# Editing a minibinder against ant adenylate kinase

The target was adenylate kinase isoenzyme F38B2.4 from Formicidae.

Target sequence: MMKTIWVIGGPGCGKGTQCDCMIEKYGFLHLSSGDLLRAEVASGSERGASLQDLMSKGLFVPTDIVLELIKEKMDKAREEGTTKTGFLIDGYPREKDQGILFEQNVCPVDLILFFDVANETLKKRLLGRAAISHRADDNEETIKKRIEIFNAKNNEIVEHYKDKVVRINAEGTVEEIFTVVTKALDALLA

Starting minibinder: MREYSSEEYELYQKFLKYAVNYVKKNGGNDEDSILEMILVFEQFFDDEEVEVLIKKLKARLKQ

Predicted complex (target, then binder):
């Protein structure tokens, strides 16, 4: 049975690297909301033109468009057998209501991998080597507010879905983190 | 750094132009307006590009 996994974590948490590792080891199809949106714009479709128009006007993409893109890719993958393992959904949900809509309109989630990183570590990662280059002060407040918004939304998701959430301490090396990831995935896929 | 297509870079550049104008219209260096633009942008692009956007946006607002 194909499994559906949501991958969540704050800005700078390193979940992209872990997704790459999961794809290589297990054969998941990675569905990044950003990738899907950019690919749709690049396709030249009428929907892609509408997305470009929204972006060019500083407007948020409606949740239903993001869900349509995700569902279309999942449906096509099931029909064509692109993956036998399942799906890593990355960048969605970003809030509780989006999770509920996904389960109502697409399928139940089987596991939520939460890459848990302390706020100070996220701030350091987003500032990067910029803190060393004296640019940290220019961006620090903006980065802090991004993290606060993520935390507020993520707390709602984690509380609602607590029985499906596996918290992964993402402070360590890629290899240390992936060891914990594989433990959760091996249990899921057993 | 992810490698983006010419169409994706055009999207990025069009958004940056819009974001500069939006923040300037809203008082010139308003952190809330900057944050609003970042939250829209991050739907489409990864954290590395978001940090580049913040840098470029703030640099243009100081001109």

All structures and binding outcomes described here came from computational prediction, and none was measured.

## The binder's second helix and its neighbours

The first mutant combined Glu42 to Ala with Lys55 to His, and predicted binding was sharply reduced from the start. Glu42 had formed salt bridges with the target's Arg94 and Arg146. Alanine kept the backbone hydrogen bond to Arg94 and touched the target's Pro11, but could not pair with either charge. His55 gave up a marginal contact with the target's Asn139, so the loss could not be assigned to one edit.

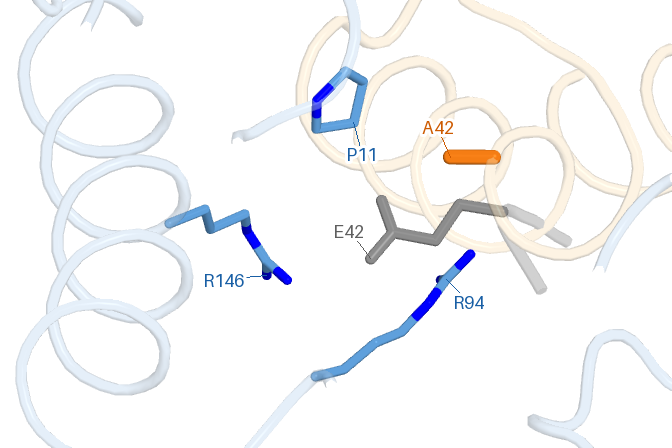
Glu42 to Ala near Pro11, Arg94 and Arg146, with the old side chain gray, the new one orange and target residues blue. The close-ups each come from a single predicted structure, whose polar contacts are dashed; only those that persist from model to model count as bonds in the text.

Met37 to Leu, Gln43 to Ile and Phe44 to Leu together gave a large predicted loss, with no reliable binding pose. Gln43 had hydrogen-bonded to the backbone of the target's Val61, which an isoleucine side chain cannot do. Phe44 had nestled among the target's Leu37, Arg38, Met55 and Val61, a space leucine may have underfilled. Met37 had only grazed the target.

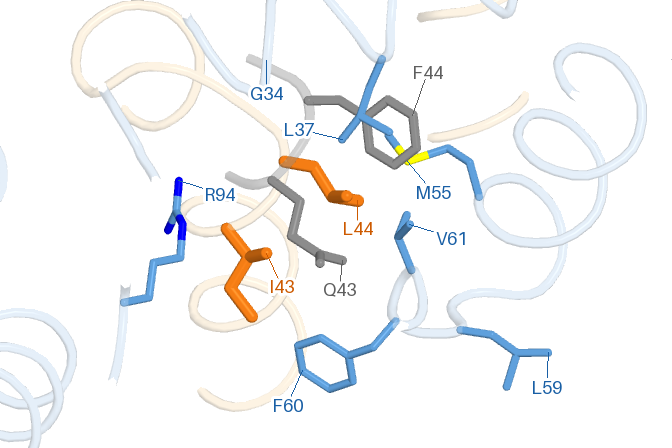
Gln43 to Ile and Phe44 to Leu, overlaid on the earlier pose near the target's Leu37, Met55, Phe60 and Val61.

Tyr18 to Ile, Phe41 to Leu and Phe45 to Tyr were also expected to hurt badly, and the binder could not be placed with confidence. Tyr18 had lain along the target's Ser56 to Gly58, and both phenylalanines had touched its Met55. Reshaping these aromatics together may have disturbed that patch.

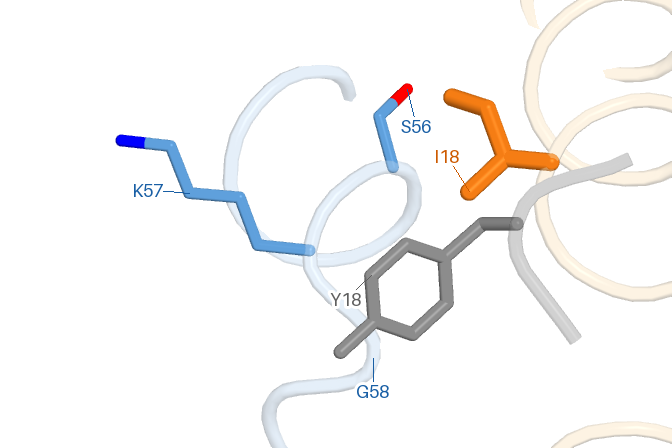
Tyr18 to Ile, overlaid on the earlier pose beside the target's Ser56, Lys57 and Gly58.

## The third helix and the N-terminal loop

Asp47 to Glu, alone, produced a large predicted loss. The aspartate had hydrogen-bonded to the backbone of the target's Gly12, paired with Arg146 and touched Pro11 and Leu126. Glutamate kept only Pro11, and contacts farther along the third helix disappeared. Since the charge was the same, the extra methylene probably put the carboxylate out of position.

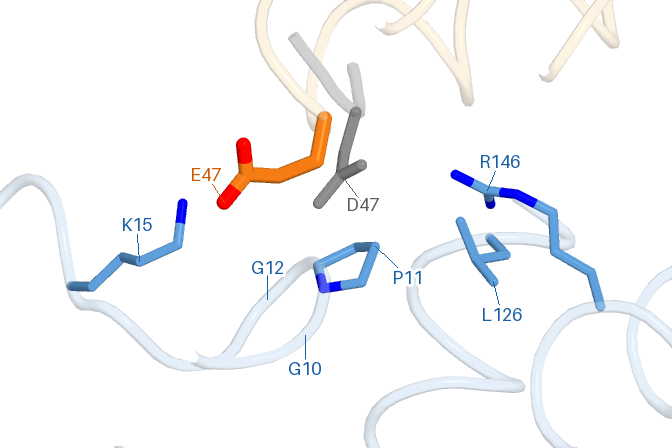
Asp47 to Glu near the target's Pro11, Gly12, Leu126 and Arg146.

With Glu31 to Leu, Glu42 to Asp and Lys58 to Glu, predicted binding was reduced. The pose shifted, and the shorter Asp42 held neither target arginine. Leu31 traded a hydrogen bond to the target's Thr142 for contact with Asn139 and Ile143, while Glu58 moved from the target's Asp138 and Thr142 to Ile132. Losing these polar anchors may have let the binder slide.

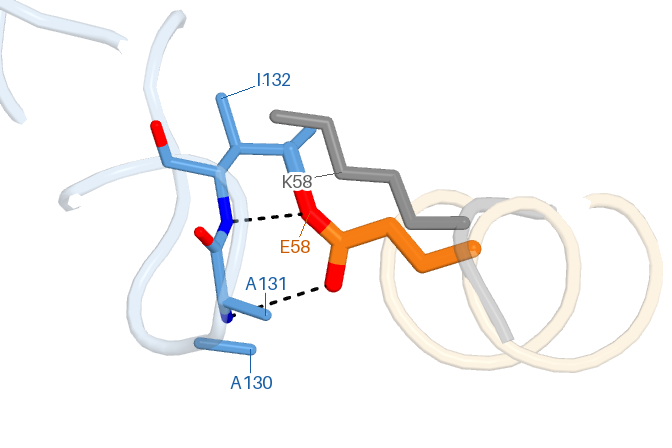
Lys58 to Glu near the target's Ala130, Ala131 and Ile132, with the old binder overlaid on the new pose.

Tyr4 to Arg was expected to hurt. The tyrosine had rested against the target's Arg38, and its replacement put a positive charge beside that arginine, presumably causing repulsion. The starting design remained the running best.

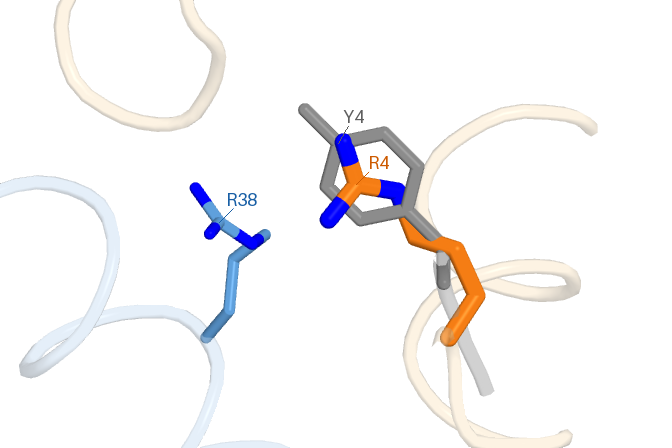
Tyr4 to Arg beside the target's Arg38.

## Around the target's Gly58 to Val61 loop

Glu36 to Arg brought a predicted gain and became the running best. The glutamate had made no lasting target contact, whereas arginine lay against the target's Phe60 and hydrogen-bonded to the Gly58 backbone. Its reach and its ability to donate hydrogen bonds probably suited this loop. The binder's Tyr22 also took over contacts with the target's Lys57 and Gly58 from Tyr18.

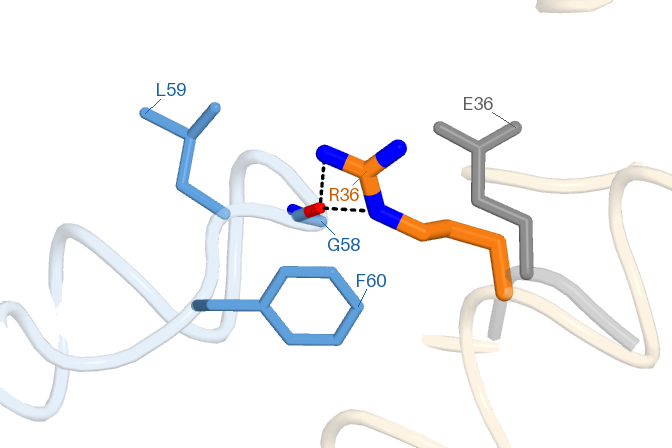
Glu36 to Arg beside the target's Gly58, Leu59 and Phe60.

Arg36 to Glu with Phe44 to Val led to a large predicted loss and no dependable pose. Because the first edit simply restored the starting residue, this mutant was the well-docked starting design with only Val44 changed. Valine was probably too small for the hydrophobic pocket formed by the target's Leu37, Leu51, Met55 and Val61.

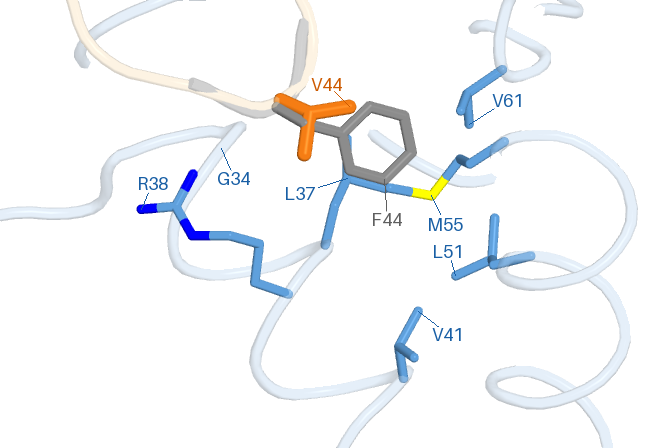
Phe44 to Val among the target's Leu37, Arg38, Leu51, Met55 and Val61.

Predicted binding was improved by Arg2 to Gln, Val40 to Ile and Ile54 to Glu, and all were carried forward. The larger Ile40 added the target's Leu59 to valine's contacts with Met55, Gly58 and Phe60. Glu54 stayed against the target's Asn139 and gained a hydrogen bond to Thr142. Together these may have outweighed Gln2's loss of a salt bridge to the target's Asp35.

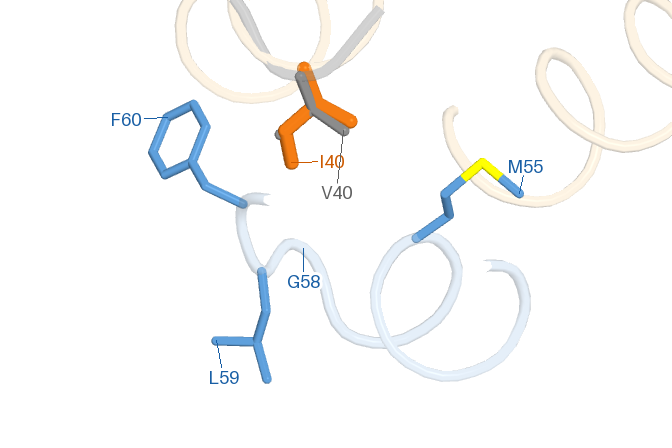
Val40 to Ile beside the target's Met55, Gly58, Leu59 and Phe60.

Leu35 to Ala, Leu39 to Tyr and Glu42 to Met were expected to hurt considerably. Ala35 no longer reached the target's Lys145, while Tyr39 kept leucine's partners, Phe60 and Ile149. Neutral Met42 lost the salt bridge to the target's Arg146, as did the unedited Asp47. The new bridge from the binder's Glu54 to that arginine apparently did not compensate.

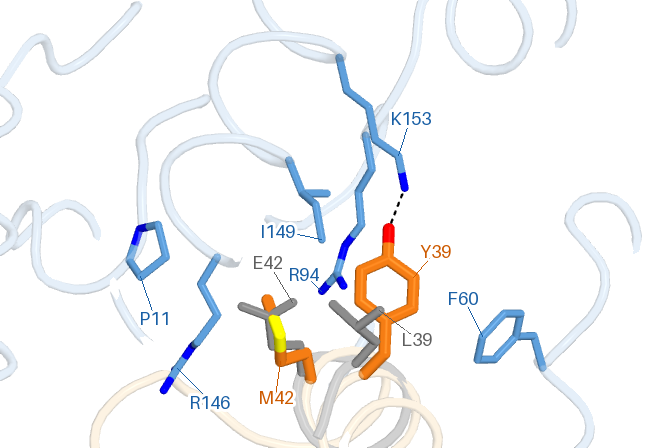
Leu39 to Tyr and Glu42 to Met near the target's Phe60, Arg94, Arg146 and Ile149.

## The first helix and the polar face opposite

Leu11 to Ile, Met37 to Glu and Lys55 to Ser gave a large predicted loss. Leu11 had leaned on the target's Arg38 and Val41, but isoleucine merely brushed Val41. Glu37 and Ser55 lost touch with the target's Gly58 and Ala130, respectively. Each edit thinned the interface, so the effects may have accumulated.

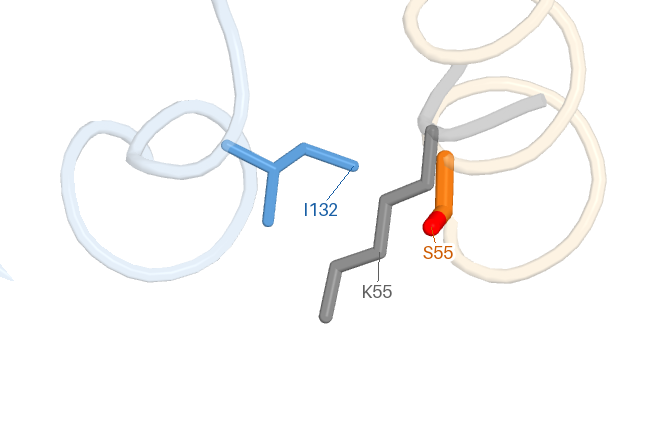
Lys55 to Ser near the target's Ile132, with the old binder overlaid on the new pose.

Tyr18 to Glu left predicted binding essentially unchanged, and the running best stood. Glutamate kept contact with the target's Met55 but lost Ser56 and a hydrogen bond to Gln52, suggesting that the ring was dispensable.

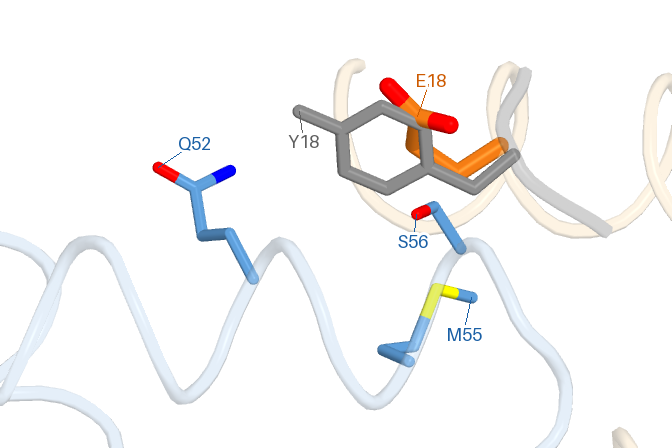
Tyr18 to Glu near the target's Gln52, Met55 and Ser56.

After Glu42 to Ser, Glu51 to Gln and Glu54 to Met, predicted binding was again about the same, and the edits were not kept. Salt bridges from positions 42 and 51 to the target's Arg146 disappeared, but Ser42 added a hydrogen bond to Arg94 and Gln51 made one to Arg146. Met54 exchanged its hydrogen bond for contact with the target's Ile143. Glu42's charge was therefore not essential in this combination, perhaps because neutral hydrogen bonds stood in.

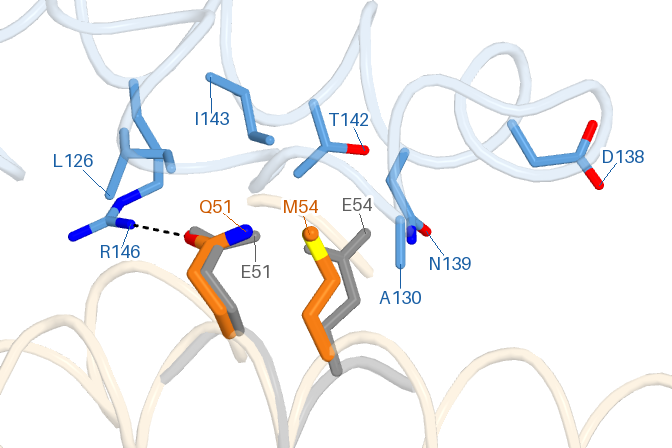
Glu51 to Gln and Glu54 to Met near the target's Asn139, Thr142, Ile143 and Arg146.

Tyr18 to Ile with Phe41 to Ile was expected to help and became the running best. Ile18 kept contact with the target's Gln52, Met55 and Ser56 without the hydrogen bond. Ile41 reached the target's Met55, which Phe41 had ceased to touch, and the binder's Met37 joined it. Closer hydrophobic packing was a plausible explanation. Ile18 had also appeared in an earlier large predicted loss, so its companion edits or the surrounding sequence evidently mattered.

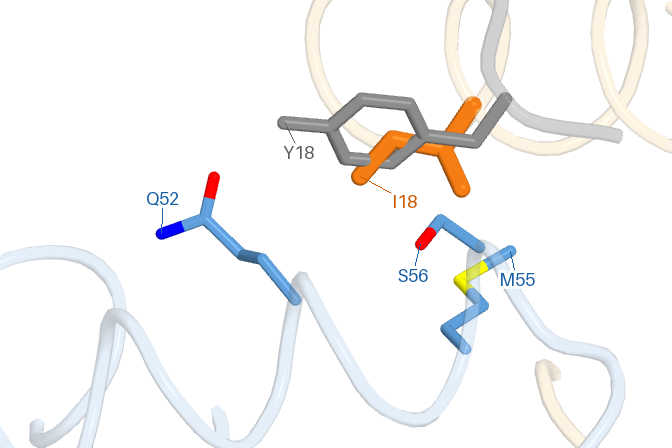
Tyr18 to Ile beside the target's Gln52, Met55 and Ser56.

Phe15 to Lys sharply reduced predicted binding and left no credible pose. The ring had covered the target's Val41 and Met55, and a flexible, charged side chain was probably a poor match for that nonpolar surface.

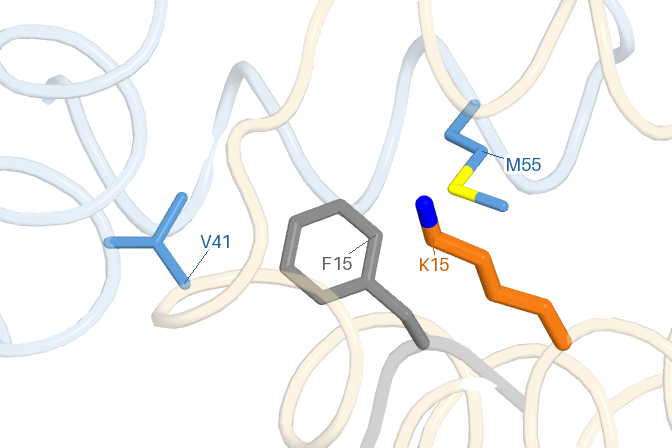
Phe15 to Lys, overlaid on the earlier pose near the target's Val41 and Met55.

## What the target asks of a binder

The best design carried Arg2 to Gln, Tyr18 to Ile, Glu36 to Arg, Val40 to Ile, Phe41 to Ile and Ile54 to Glu. It had a confidently modelled interface and a large predicted gain over the start.

Final sequence: MQEYSSEEYELYQKFLKIAVNYVKKNGGNDEDSILRMILIIEQFFDDEEVEVLEKKLKARLKQ

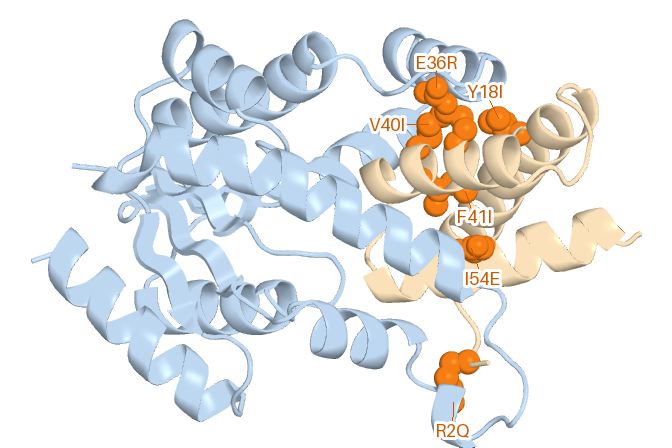
The final complex, with the target pale blue, the binder pale orange and side chains that differ from the start as orange spheres.

The predictions favor hydrophobic cover for the target's Val41, Met55 and neighbouring pocket, supplied above all by the binder's Phe15 and Phe44. Isoleucines at binder positions 18, 40 and 41 suited this surface, although their gains came in combinations. Arg36 was favored beside the target's Gly58 and Phe60.

On the polar side, the predictions favor the binder's short Asp47 between the target's Gly12 and Arg146. Less certainly, they favor side chains at 42 and 51 that engage the target's arginines by salt bridge or hydrogen bond. They argue against lengthening Asp47, shrinking Phe44, putting lysine at 15, or placing a positive charge at binder position 4 beside the target's Arg38.